Q: The target is an RloB family protein from Porphyromonas: MKRTKSYSRKSAHKSSNLIIIFCEGEDTEPAYFKPFCKEDSRLKVKLYPPDKSHPNNSPRGLYLRAKRYKQENDLRNDDSIWLVFDSDYNDLEELKKVRQMAEEQKFHIAQSNPCFELWIYYHYASSVPKNAPTSQIGWKEYLDEQISGGWKAEACHQMVKTAIEHAESTFQADCDDIPTLYSTECYKLLEDILQLQDGWC

The starting binder is a nanobody: EVQLVESGGGLVQAGGSLRLFCAASGFTFSKSVMAWLRQAPGKRREWVALITSDGTKAYADSVKDRFTISRDNAKNTVSLQMNSLKPEDTAIYFCARLGLDEGQLWGQGTQVTVSS

The predicted pose of the binder on its target:
Amino acid sequence: MKRTKSYSRKSAHKSSNLIIIFCEGEDTEPAYFKPFCKEDSRLKVKLYPPDKSHPNNSPRGLYLRAKRYKQENDLRNDDSIWLVFDSDYNDLEELKKVRQMAEEQKFHIAQSNPCFELWIYYHYASSVPKNAPTSQIGWKEYLDEQISGGWKAEACHQMVKTAIEHAESTFQADCDDIPTLYSTECYKLLEDILQLQDGWC
Amino acid sequence: EVQLVESGGGLVQAGGSLRLFCAASGFTFSKSVMAWLRQAPGKRREWVALITSDGTKAYADSVKDRFTISRDNAKNTVSLQMNSLKPEDTAIYFCARLGLDEGQLWGQGTQVTVSS
């Protein structure tokens, strides 16, 4: 038995929360997040992949772009900025520095080790296989080969709650809060999105 | 041996219904992610529906609300209930196991023809 309490869940004036996402990739992340960017009365998701004006997609590049955005726009305390990037191809000391700087600005990080494709994988399975790839290239090839017809954003959109459970149950981080291999923080971002869109119960 | 065998295809008038079945053998069915795909003549194969080992379901936009995937782990079967069929649903329907950790597996397919 489900009961809606629209009066008890609405303030006197309802306003949309804003989640702003700066992401590393030009293809996979935009395709994945596109279904979440549609209009919703409670949440607006804005996605900023690399473009001609902002070609630097390193974690530091994403941080700097987000800092400028914050300086140039009025954001409320319940709005959030997320930096989405891979561990692969990045120096550990740089990742630590970017995380510290993001914390100071109250930005959130969704880092995936090794890469965002691991987060996509968790939509389909609860654990990595014994010989799982350790690189972004390996994960892209693995997904293409092992998921009949390739992964689809609309399928992932329907499986997000399952993916959150899979990624959270396997998540580990080191002493500097950097995700260890086969861990992804993307489940944290998607938890926030779902809670704001659906009124979690 | 490891195999998937589809059944339940046939000819049906538009607006009608069919139920497809897929019998699996030779692997641990209860831990597998299973899917239905289809291929119309001269067209690329497209996914239709999938069901995870824990029962989470997903559908292509073109069949959402008309088709229902289900699994029976005791009988090692996956099925596809197809309602409100349209001529555009005419295709060979394939049962598949995603190859996440055991390799991809496909059946031989079953023909579904929807007449106008």

How does it sit on the target?

A: The prediction finds no reliable placement for it. All structures here, and all verdicts on whether a mutation strengthens, weakens or maintains binding, are computed rather than measured. Residues are numbered sequentially along each chain, not by an antibody scheme.

Q: The first trial is L100I, in CDR3. What happens?

A: It is predicted to be deleterious. Isoleucine moves the side chain's branch closer to the backbone, but neither version has a dependable pose, so contacts cannot explain the result. The starting design remains the running best.

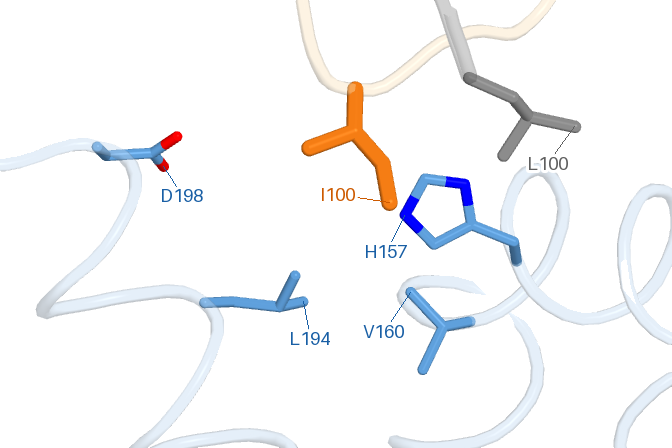
L100I, with the earlier binder overlaid on the new pose, shows the old side chain in gray, the new in orange, and target H157, V160, L194 and D198 in blue. Dashes in these pictures mark polar contacts in a single prediction; the text goes by what most predictions agree on, which may be fewer bonds.

Q: What about G103Y, in the same loop?

A: This also comes out behind the start in the prediction. A large ring replaces a flexible glycine, but the binder's placement stays uncertain, leaving no contacts to interpret.

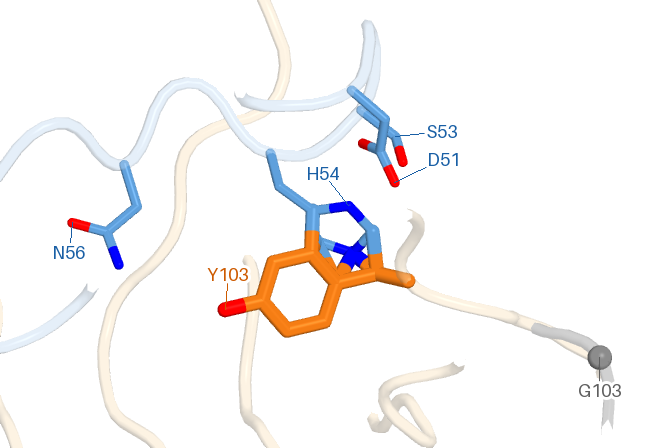
G103Y is shown with target D51, S53, H54 and N56, the earlier binder overlaid on the new pose.

Q: How does T52I, in CDR2, fare?

A: It is predicted to be strongly beneficial. The previously unplaced binder now adopts a well-defined pose, with I52 resting against target T162. Isoleucine keeps threonine's branching but trades the hydroxyl for hydrocarbon, which plausibly suits a snug, partly nonpolar site. This becomes the running best.

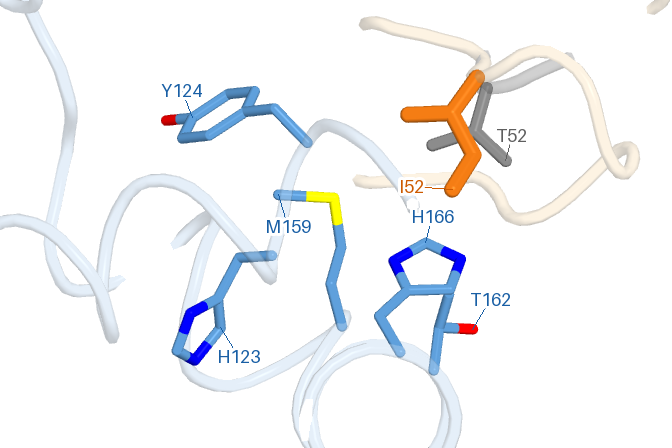
T52I is shown with target H123, Y124, M159, T162 and H166.

Q: And changing that isoleucine, with I52Y?

A: That is computed to be highly unfavorable. The contact with target T162 gives way to an uncertain pose. Tyrosine may be too bulky for the space that isoleucine fills.

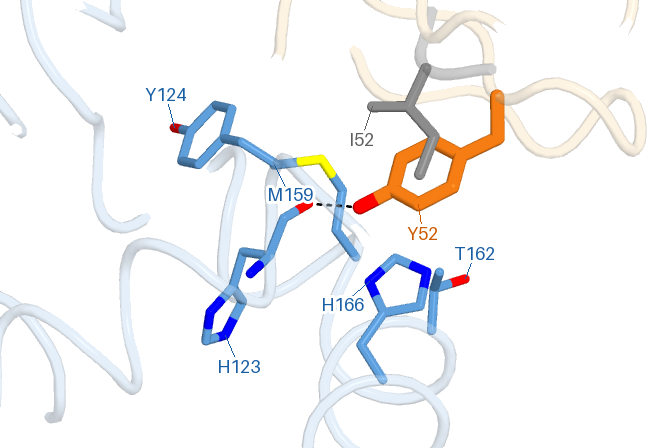
I52Y appears beside target H123, Y124, M159, T162 and H166.

Q: What does D101F do in CDR3?

A: It comes out behind the running best in the prediction. The aspartate only grazes target P129 and Y142, whereas phenylalanine lies against both, plus Y121, A132 and P133. Elsewhere, binder D54 moves away from the like charge of target E165, but binder W106 loses its contact with target S148. The ring may gain its local packing by shifting the rest of the interface.

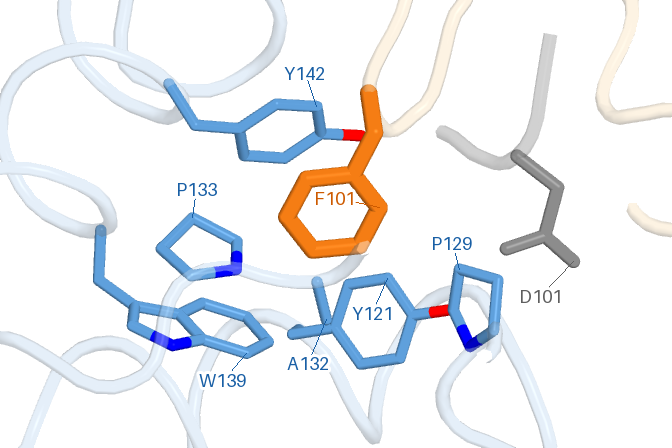
D101F is shown with target Y121, P129, A132, P133, W139 and Y142, the earlier binder overlaid on the new pose.

Q: Back in CDR2, what about I52F?

A: It is predicted to be strongly deleterious. Where isoleucine meets target T162, phenylalanine leaves no trustworthy pose. Both aromatic replacements fare badly, which points to the ring's size or shape more than to tyrosine's hydroxyl. I52 stays.

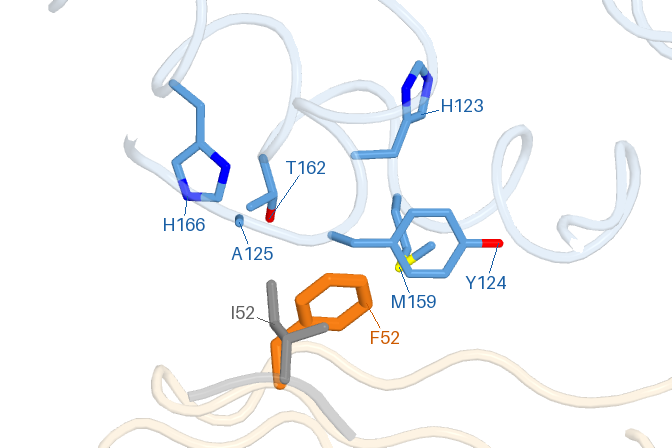
I52F is overlaid on the earlier design's pose, with target H123, Y124, A125, M159, T162 and H166.

Q: How does D54Q, also in CDR2, compare?

A: It is predicted to be neutral. The aspartate sits near target E165, another negative charge, while glutamine is uncharged and hydrogen-bonds to target H166. That looks helpful, and the contacts do not explain why it brings no gain. The mutation is not kept.

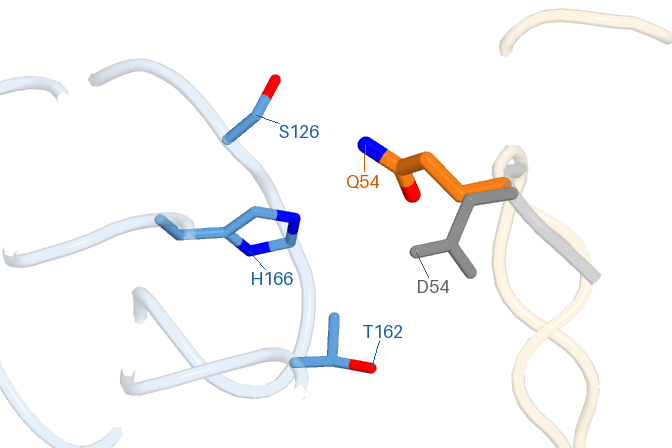
D54Q is shown with target S126, T162 and H166.

Q: And D54E?

A: This is computed to be favorable, and it joins T52I in the running best. Glutamate likewise exchanges the close approach to target E165 for a hydrogen bond to target H166. Since glutamine has similar reach and also bonds there, length alone seems insufficient. A charged carboxylate may be the better partner for histidine.

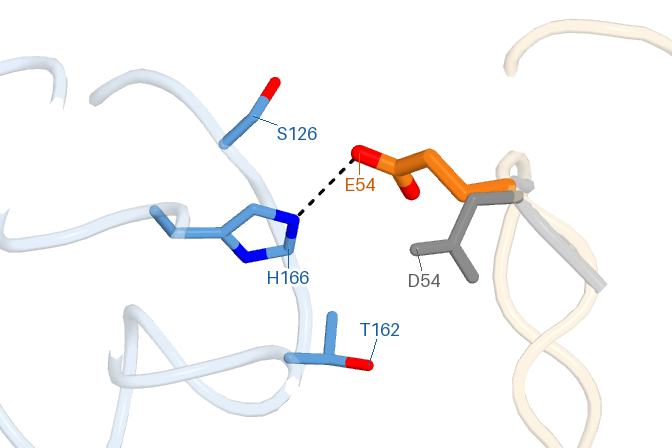
D54E is shown with target S126, T162 and H166.

Q: What comes of L100F in CDR3?

A: It comes out ahead in the prediction and is carried forward. Leucine leans on target Y124, and its backbone hydrogen-bonds to target Y142. Phenylalanine keeps both interactions and adds packing against target Y121, Y142, Q146 and I147, although binder L98 loses touch with target S148. A broad, flat ring probably fills this tyrosine-rich patch better than a branched aliphatic chain. L100I is compatible with that reading, though it comes from a design with no settled pose.

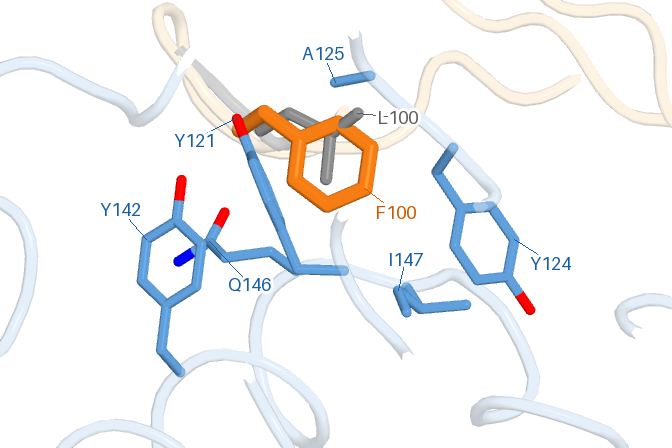
L100F appears among target Y121, Y124, A125, Y142, Q146 and I147.

Q: What is the effect of T56N in CDR2?

A: The prediction is neutral, so threonine stays. T56 contacts target M159 and T162 and hydrogen-bonds to the latter. Asparagine retains that bond and the M159 contact but gives up packing against T162, while binder L50 separates from target M159. Those losses appear tolerable.

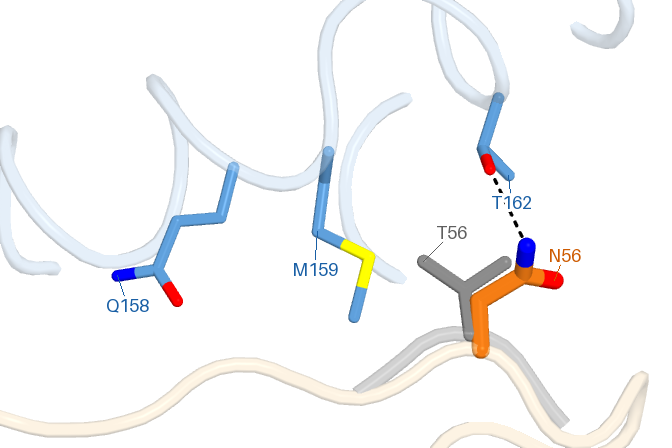
T56N is shown with target Q158, M159 and T162.

Q: And T56V?

A: It too is predicted to be neutral, and is not adopted. Valine has threonine's shape without the hydroxyl, so it loses the hydrogen bond, and it only brushes target Q158, M159 and T162. This suggests that the bond contributes little overall.

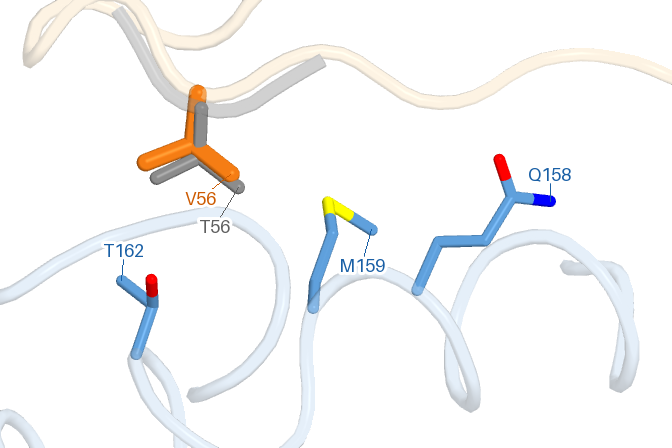
T56V is shown with target Q158, M159 and T162.

Q: Further along CDR2, how does A58S do?

A: It is computed to be unfavorable. Alanine nestles against target A155, Q158 and M159, while serine keeps the first two and loses the methionine. A hydroxyl is probably a poor match for this small, largely nonpolar spot.

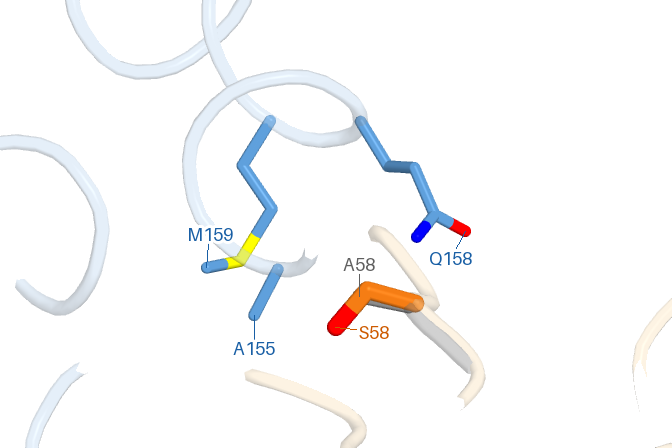
A58S appears beside target A155, Q158 and M159.

Q: What about Q104S in CDR3?

A: The prediction puts it behind the running best. Glutamine hydrogen-bonds to the backbone of target E145, and both bonds to and rests against target S148. Serine merely skims target E145, Q146 and S148. It is still polar, but apparently too short to make those bonds.

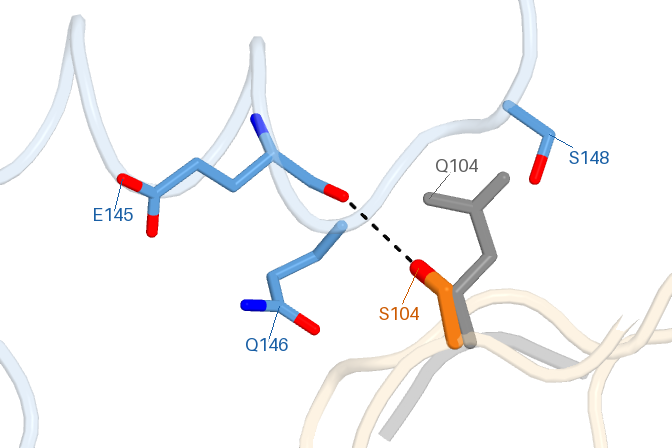
Q104S is shown with target E145, Q146 and S148.

Q: How does T56Y turn out in CDR2?

A: It is predicted to be deleterious. Tyrosine still contacts target M159 and T162 but lacks threonine's hydrogen bond, and target M159 now meets binder I52 instead of L50. Valine also loses the bond, and asparagine the L50 contact, without penalty. The cost may therefore come from the ring's bulk, or from both losses together.

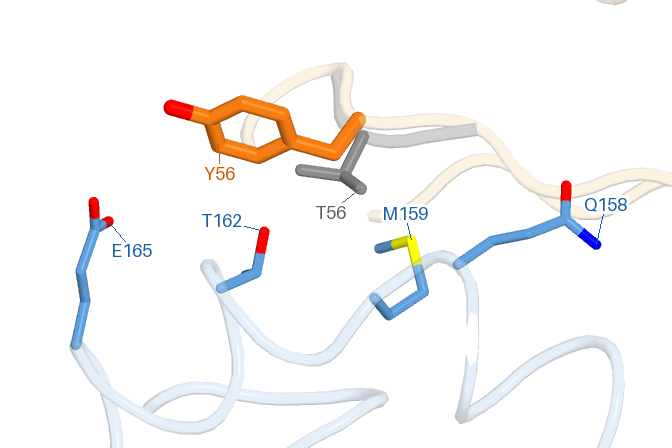
T56Y is shown with target Q158, M159, T162 and E165.

Q: And G99R, in CDR3?

A: It comes out far behind in the prediction. Glycine forms a backbone-to-backbone hydrogen bond with target Q146, which arginine hardly touches. Binder L37 also loses contact with target S148, and binder L50 and L98 with target Y124. Glycine probably permits a close approach that a long side chain disrupts, loosening the interface well beyond this position.

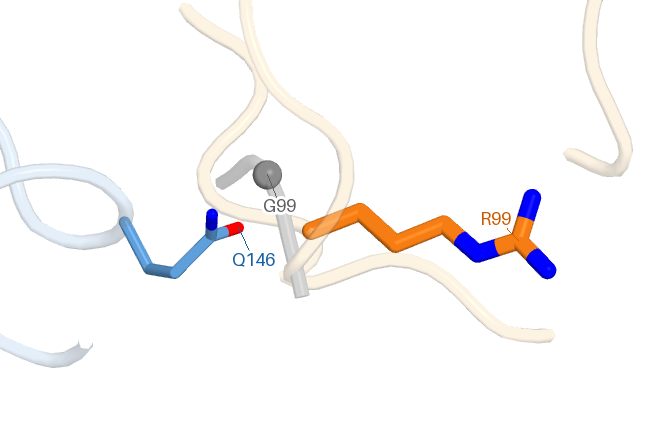
G99R is shown with target Q146.

Q: Which design is best overall?

A: The one carrying T52I, D54E and L100F, which comes out far ahead of the start in the prediction and has a confidently modelled interface: EVQLVESGGGLVQAGGSLRLFCAASGFTFSKSVMAWLRQAPGKRREWVALIISEGTKAYADSVKDRFTISRDNAKNTVSLQMNSLKPEDTAIYFCARLGFDEGQLWGQGTQVTVSS

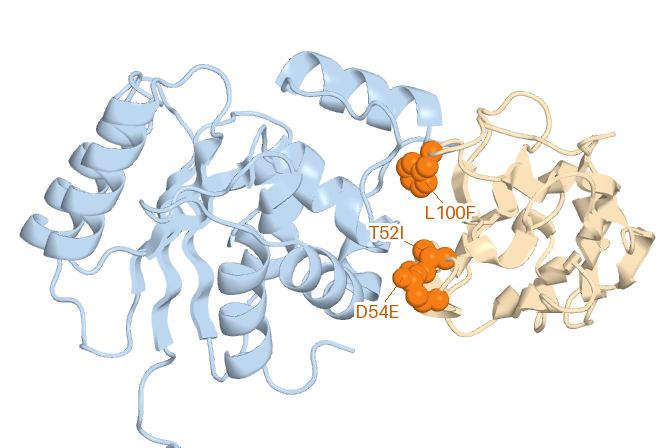
The final complex shows the target in pale blue and the binder in pale orange, with the T52I, D54E and L100F side chains as orange spheres.

Q: What does this target want from a binder?

A: In CDR2, the predictions favor a branched, nonpolar isoleucine at 52, which lies against target Y124 in the final model. They also favor glutamate at 54 to reach target H166, and alanine at 58 against target A155, Q158 and M159. Position 56 accepts threonine, asparagine or valine.

In CDR3, they favor glycine at 99 for the backbone bond to target Q146, phenylalanine at 100 among the target's tyrosines, and a long, polar glutamine at 104. Binder L50 and L98 add packing around target Y124, framework L37 and W106 meet target S148, and framework W47 covers target K152, E154 and A155, though no trial varies these positions.

The predictions argue against aromatic rings at binder positions 52, 56 and 101, serine at 58 or 104, and arginine at 99. Added bulk is favored where it fills a patch while leaving the surrounding interface largely intact.